# Side-chain chemistry at a nanobody interface with a Pcc1-like subunit

A mostly helical surface that mixes leucines, valine and alanine with charged residues poses a double problem: a binder must cover the nonpolar patches while accommodating the charges beside them. Here the target is a Pcc1-like subunit of the KEOPS complex from Thermoprotei, and the binder is a nanobody. All structures and binding outcomes are computed predictions, and none has been measured.

Target sequence: MLVGKIIVEFEDDKEAKLFYEALKPEELTAPSYRSKVKISHDVNKLTIIINSKDVSSLRASVNSFLRLLNVLGNLKL

Starting nanobody: QVQLQESGGGLVQAGGSLRLSCAASGSSSRIIAMGWYRQAPGKQRELVAHSILSEYTKYADSVKGRFTISRDNAKNTVYLQMNSLKPEDTAVYYCNARSLSLYDDERDYWGQGTQVTVSS

Here is the predicted structure of the unmutated complex.
């Protein structure tokens, strides 16, 4: 069992909350055969915790969430 | 695939009001943002207003206090109430929508645009 963490710190808490609101539903739809995801935020910090059975699953999940972070980061906030 | 249909543009005198509507249709990934851009002749397309998720709105400085964006999630429709219109608001107004999905490429969708002309 492998654990990956993605931690994003924002300049303000509004942006952290926005990213959290956008990504939180993916916690419910993201359970893959080989990975489980938990998403949380605290003030200006967003945390994504990925529990995976193997490195291939961890890499795939991490890449998927980095892609979503990029999409959200390109929004004109 | 999402299709966007704008309506509500037209000719109006300075100081007047218009309400733009944009309805989204089609099967889709989750739409997380809808908004309005505008492009005047010879200028780059610029953001007018975004509505993102439940509570985030952003306005261009030039329209703040005069324009109001709103959404009707039941109809997948975004509105732009434009009050106190000025000749410099004259432009083609484009609806924009952004979807988010873990499993599919995210899509950035655009309407065909609706002309707003403000005469002095």
């Amino acid at each position: 069992m492998l654990v990956g963490k993605i931690i994003v710190e924002f300049e303000d808490d509004k942006e952290a909350k926005l990213f959290y609101e956008a990504l939180k539903p993916e916690e419910l739809t993201a359970p893959s055969y080989r990975s489980k995801v938990k998403i949380s935020h605290d003030v200006n910090k967003l945390t994504i915790i990925i529990n995976s059975k193997d490195v291939s699953s961890l890499r795939a999940s991490v890449n998927s969430f980095l892609r979503l972070l990029n999409v959200l980061g390109n929004l004109k906030l | 695939q999402v299709q966007l249909q704008e309506s509500g543009g037209g000719l109006v005198q300075a100081g007047g009001s218009l309400r733009l509507s944009c309805a989204a249709s089609g099967s889709s990934s989750r739409i997380i943002a809808m908004g309005w851009y505008r492009q005047a002749p010879g200028k780059q397309r610029e953001l007018v207003a975004h509505s993102i998720l439940s509570e985030y709105t952003k306005y261009a400085d030039s329209v703040k206090g005069r324009f109001t964006i709103s959404r009707d999630n039941a109809k997948n429709t975004v509105y732009l109430q434009m009050n106190s219109l000025k000749p410099e608001d004259t432009a083609v107004y484009y609806c924009n929508a952004r979807s988010l999905s873990l499993y599919d490429d995210e899509r950035d969708y655009w309407g065909q645009g609706t002309q707003v002309t403000v005469s002095s």

Numbering is sequential along each chain rather than by an antibody scheme, and residues belong to the nanobody unless marked as the target's. Each design mutates the reference, meaning the best design so far.

## The binding loops on the target helices

Design 1 introduces L102I in CDR3, where leucine packs against target E26, S64, F65 and L68 and its backbone hydrogen-bonds to target R67. Predicted affinity turns out about the same, so the reference stands. Isoleucine keeps these contacts, reaches target T29 and P31, and adds a backbone hydrogen bond to target E26. The site seems to accept either isomer.

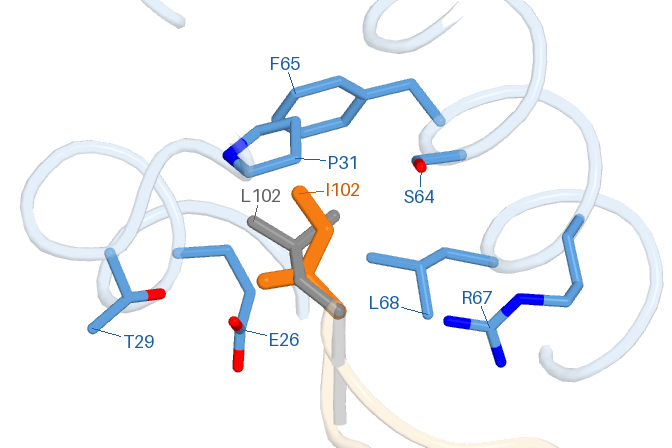
L102I near target E26, S64, F65 and L68, with the old side chain gray, the new one orange and target residues blue. Here and below, any dashes link polar atoms that lie close in one sampled model; a bond that most other predictions lack is treated as absent in the text.

Design 2 combines S54F and K58L in CDR2. S54 hydrogen-bonds to target E21, while K58 lies against target L77 and bonds to its backbone. Here the pair sharply lowers predicted binding and is dropped. No reliable pose emerges. Both new side chains lack hydrogen-bonding groups, a plausible cost, though their effects cannot be separated.

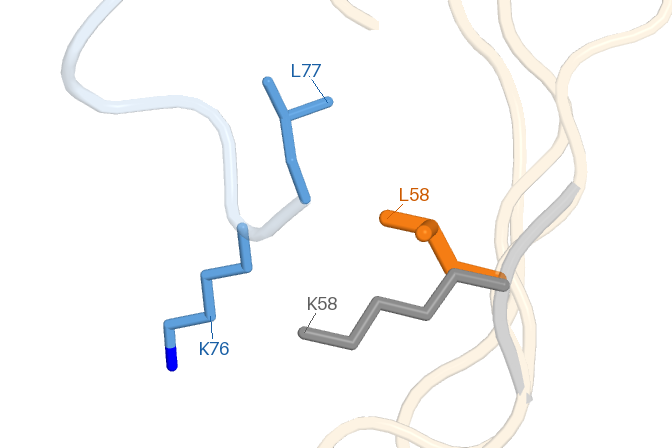
K58L near target K76 and L77, with the variant laid onto the earlier design's pose.

Design 3 carries R98K and L100S in CDR3. R98 touches target V71 and L75, and L100 sits among target A22, L68, V71 and L72. The modelled complex holds about as tightly as the reference, which stays. K98 retains target L75, while S100 exchanges nonpolar packing for a hydrogen bond to target R67. L53 and L102 lose some packing, but new polar contacts, including a salt bridge from D105 to target R67, may compensate.

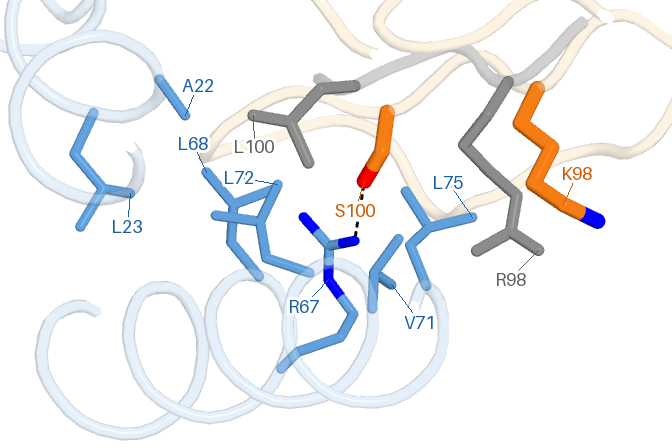
L100S and R98K near target A22, R67, L68, V71, L72 and L75.

Design 4 makes S101E, at a CDR3 residue whose backbone hydrogen-bonds to target R67. The change hurts predicted binding and is not kept. The variant cannot be placed with confidence, so contacts offer no explanation; the larger, charged side chain may disturb the loop.

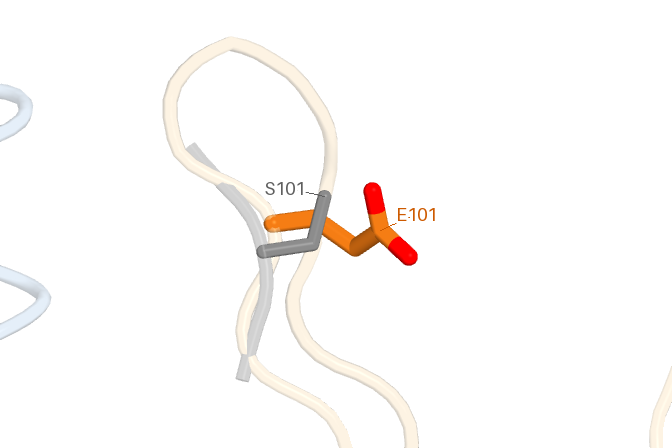
S101E, with no target residue close enough to be drawn.

## The patches around target F65 and L18

Design 5 pairs A33Y in CDR1 with L102R. A33 has no steady contact, and L102 covers target E26, S64, F65 and L68. Computed affinity comes out higher, and this becomes the reference. Y33 reaches target L75, while R102 preserves the leucine's contacts and hydrogen-bonds to target S64. H50 gains a bond to the backbone of target K76, although S101 and Y103 each lose a hydrogen bond. Tyrosine's reach and arginine's combination of a nonpolar stem and polar tip could both contribute.

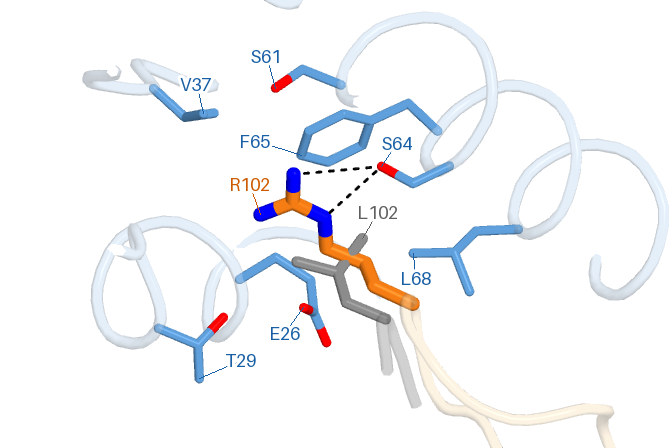
L102R near target E26, S61, S64, F65 and L68.

Design 6 introduces L53K and Y56K in CDR2. L53 rests on target L18, E21 and A22; Y56 now touches target K14 and L18 and hydrogen-bonds to target E21. Together the mutations greatly lower predicted binding and are discarded. No dependable pose is found. Two lysines probably cover target L18 poorly, and they bring positive charge toward target K14 and K17.

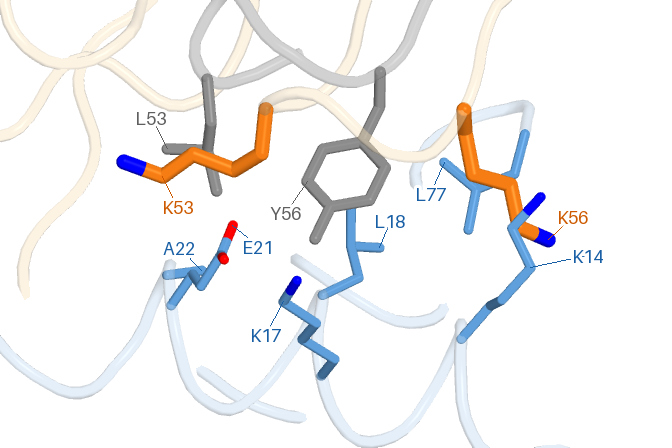
Y56K and L53K near target K14, K17, L18, E21 and A22.

Design 7 makes L53I alone, at the same contact with target L18, E21 and A22. This complex is predicted to be weaker than the reference, so leucine stays. Isoleucine touches the same residues, leaving the loss unexplained, though branching nearer the backbone may fit less well.

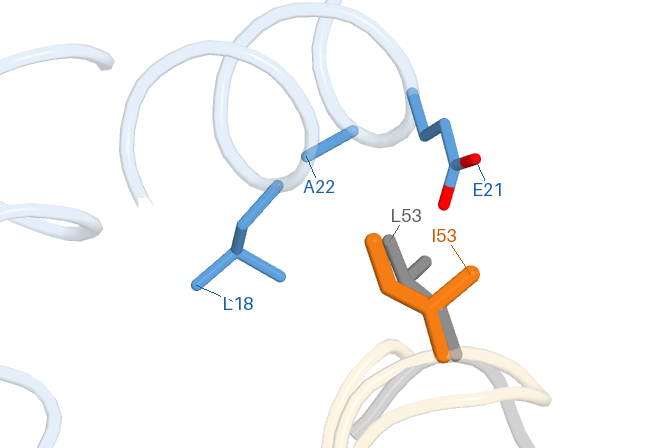
L53I against target L18, E21 and A22.

## Around the target's C-terminal residues

Design 8 combines R98K and D105P in CDR3. R98 now only grazes target L75, and D105 makes no lasting contact. The pair helps predicted binding, and both mutations enter the reference. K98 packs against target L75, while P105 stays off the target. Elsewhere, S101 regains its backbone bond to target R67, E106 forms a salt bridge with that arginine, and Y103 meets target A30. Proline may steady the loop, but neither mutation is tested alone.

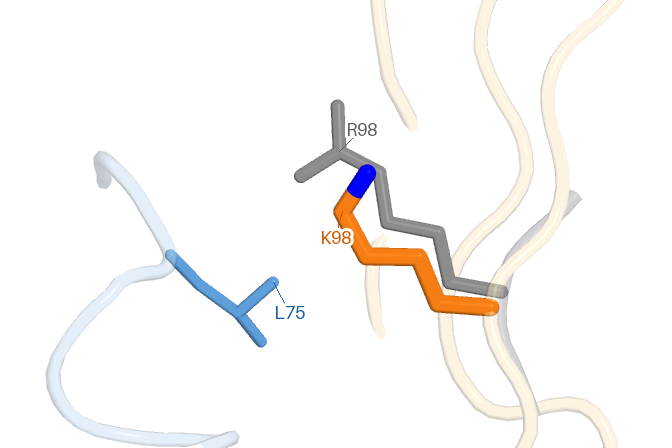
R98K beside target L75.

Design 9 applies Y33L and K98G to two residues that pack against target L75. Predicted affinity turns out lower, and neither is retained. L33 makes only glancing contact and G98 has no steady partner, suggesting that the shorter residues leave this leucine poorly covered.

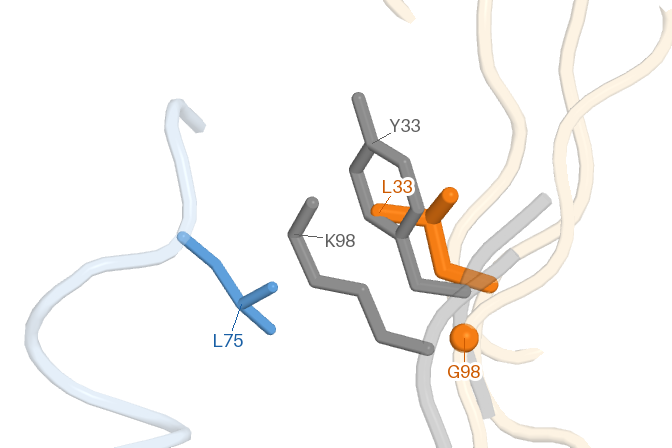
Y33L and K98G near target L75.

Design 10 carries R30N and Y56R. In CDR1, R30 forms a salt bridge with target E26, packs on target P25 and bonds to the backbone of target A22. Y56 contacts target K14, L18 and E21. Here the mutations lower computed binding steeply, and the reference stands. N30 keeps the other contacts but loses the salt bridge. R56 touches target L18 and L77, bonding to the latter's backbone instead of to target E21. H50 and I52 also lose target K76 and L75, respectively. Losing the bonds to both glutamates may outweigh the new contacts.

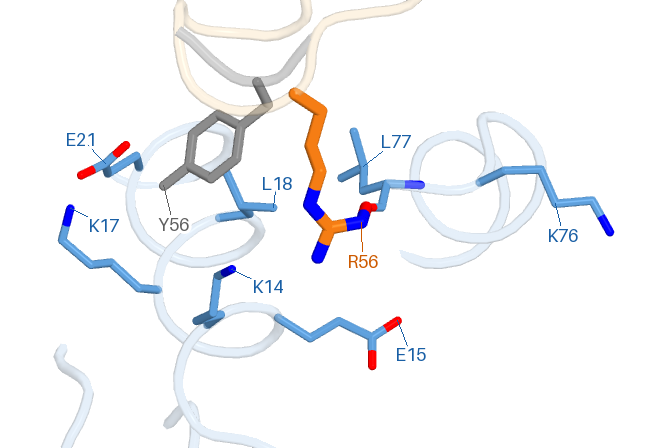
Y56R near target K14, L18, E21 and L77.

## The edges of the interface

Design 11 introduces R107W at a CDR3 position with no steady target contact. The complex is predicted to be tighter, and it becomes the reference. W107 packs against target V71 and N74, while I52, R102 and Y103 each shed a contact. The broad indole ring probably pays for these by covering helix surface that arginine leaves unused.

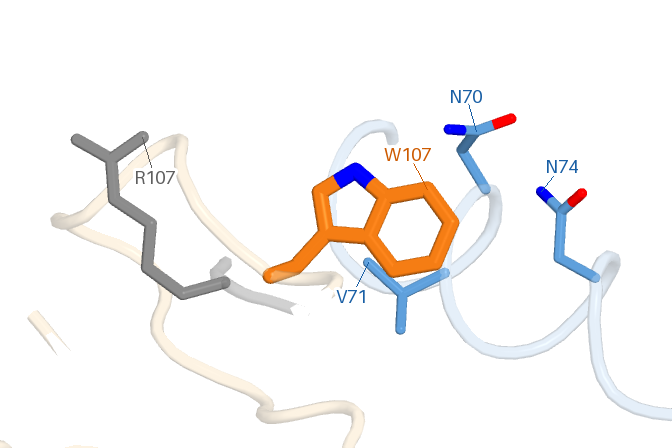
R107W near target N70, V71 and N74.

Design 12 makes Y103L in CDR3, where tyrosine now just brushes target R67. The change is about neutral for predicted binding and is not adopted. L103 and R102 both meet target P31, and R102 hydrogen-bonds to target S61. These peripheral contacts appear to add little.

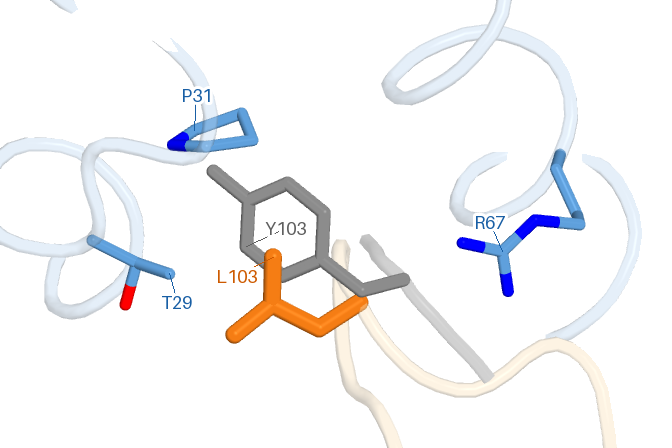
Y103L near target T29, P31 and R67.

Design 13 makes Y56E, replacing a ring that now lies against target L18 and L77 and hydrogen-bonds to target E21. Modelled affinity comes out lower, so tyrosine remains. E56 holds no steady contact. Glutamate likely covers the leucines poorly and may be repelled by target E21.

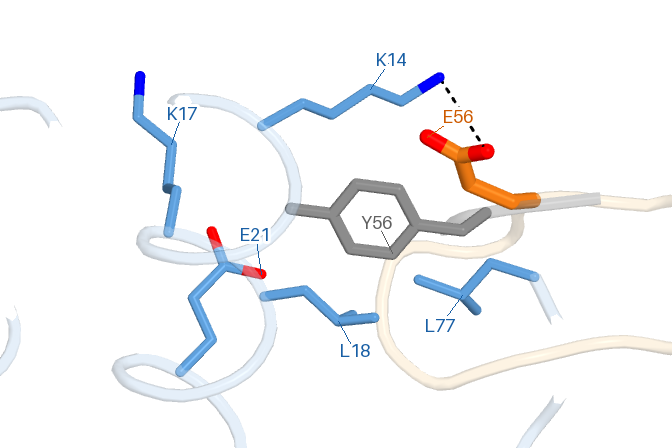
Y56E near target K14, K17, L18, E21 and L77.

## Packing across the site

Design 14 combines I52E in CDR2 with R102W. I52 touches target L75, while R102 covers the patch around target F65 and hydrogen-bonds to target S64 and R67. Here predicted binding falls far, and the pair is set aside. The model settles on no trustworthy pose. A charge beside a leucine, or a bulky ring where slimmer chains fit, could be responsible.

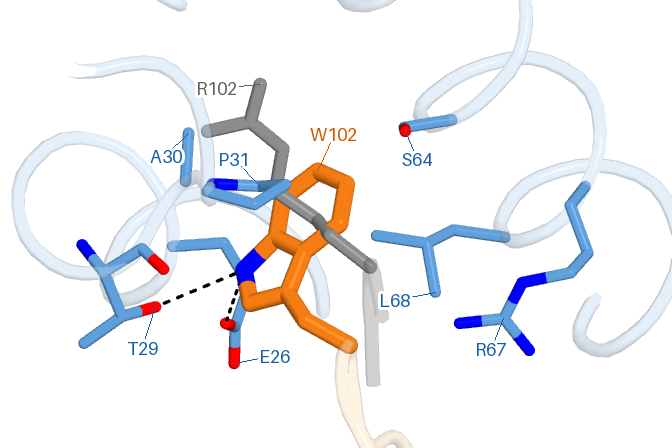
R102W near target E26, S64, R67 and L68.

Design 15 pairs Y33F with L100I. Y33 contacts target L75, and L100 contacts target A22, L68, V71 and L72. The complex is expected to be less tight than the reference, which is kept. F33 still reaches target L75, but I100 misses target L72. Altered packing or the missing hydroxyl may matter, though serine's tolerance in design 3 cautions against blaming that lost contact alone.

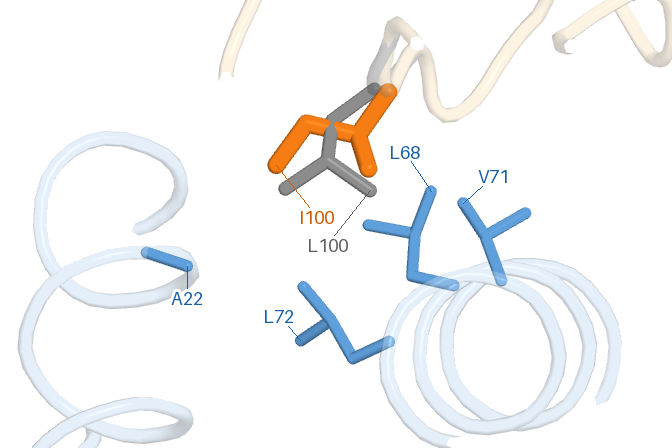
L100I near target A22, L68, V71 and L72.

Design 16 carries R30P and L53F. R30 engages target A22, P25 and E26, and L53 rests on target L18, E21 and A22. The pair badly hurts predicted binding and is not carried forward. P30 loses steady contact, while F53 keeps the leucine's partners. R102 picks up a salt bridge to target E26, but Y56, L100 and W107 each lose some packing. Removal of the CDR1 contacts and crowding by the ring are both plausible causes.

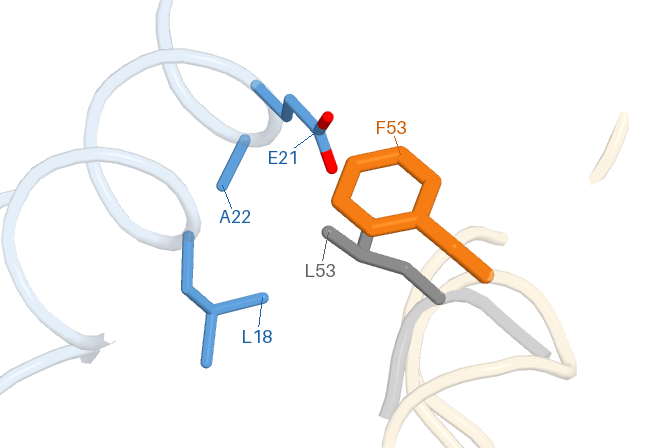
L53F against target L18, E21 and A22.

## The interface as a whole

The best overall is design 11, which carries A33Y, R98K, L102R, D105P and R107W. It is predicted to bind far better than the starting nanobody, with a confidently modelled interface.

Final nanobody: QVQLQESGGGLVQAGGSLRLSCAASGSSSRIIYMGWYRQAPGKQRELVAHSILSEYTKYADSVKGRFTISRDNAKNTVYLQMNSLKPEDTAVYYCNAKSLSRYDPEWDYWGQGTQVTVSS

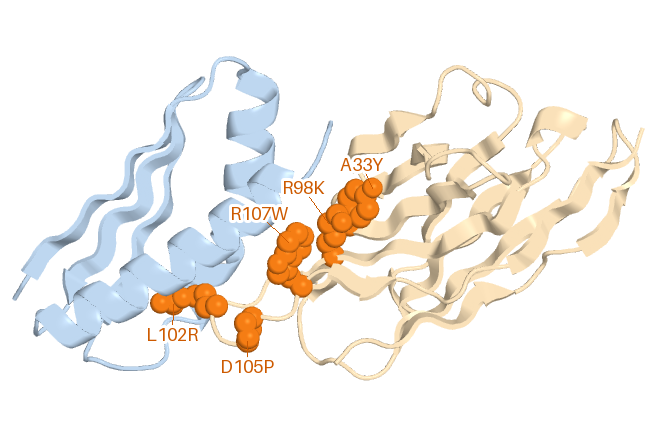
The final complex, with the target pale blue, the nanobody pale orange and side chains that differ from the start as orange spheres.

The predictions favor broad coverage of the target's nonpolar helical and C-terminal surface. Single mutations give the clearest support: tryptophan at 107 over target V71 and N74, leucine at 53 over target L18 and A22, and tyrosine at 56, which packs on leucines while bonding to target E21.

Paired mutations suggest keeping Y33, I52 and K98 around target L75, R30 for its salt bridge to target E26, and an arginine at 102 that both packs and bonds to target S64. L100 fills the patch around target L68 and V71, although serine is tolerated alongside R98K. Proline at 105 accompanies a predicted gain without steady contact, and position 103 accepts tyrosine or leucine.

The predictions disfavor glutamate at 56 or 101 and isoleucine at 53. Less certainly, they argue against adding charge at 52, 53 or 56, shortening the side chains around target L75, placing tryptophan at 102, and removing the hydrogen-bonding groups at 30, 54 and 58.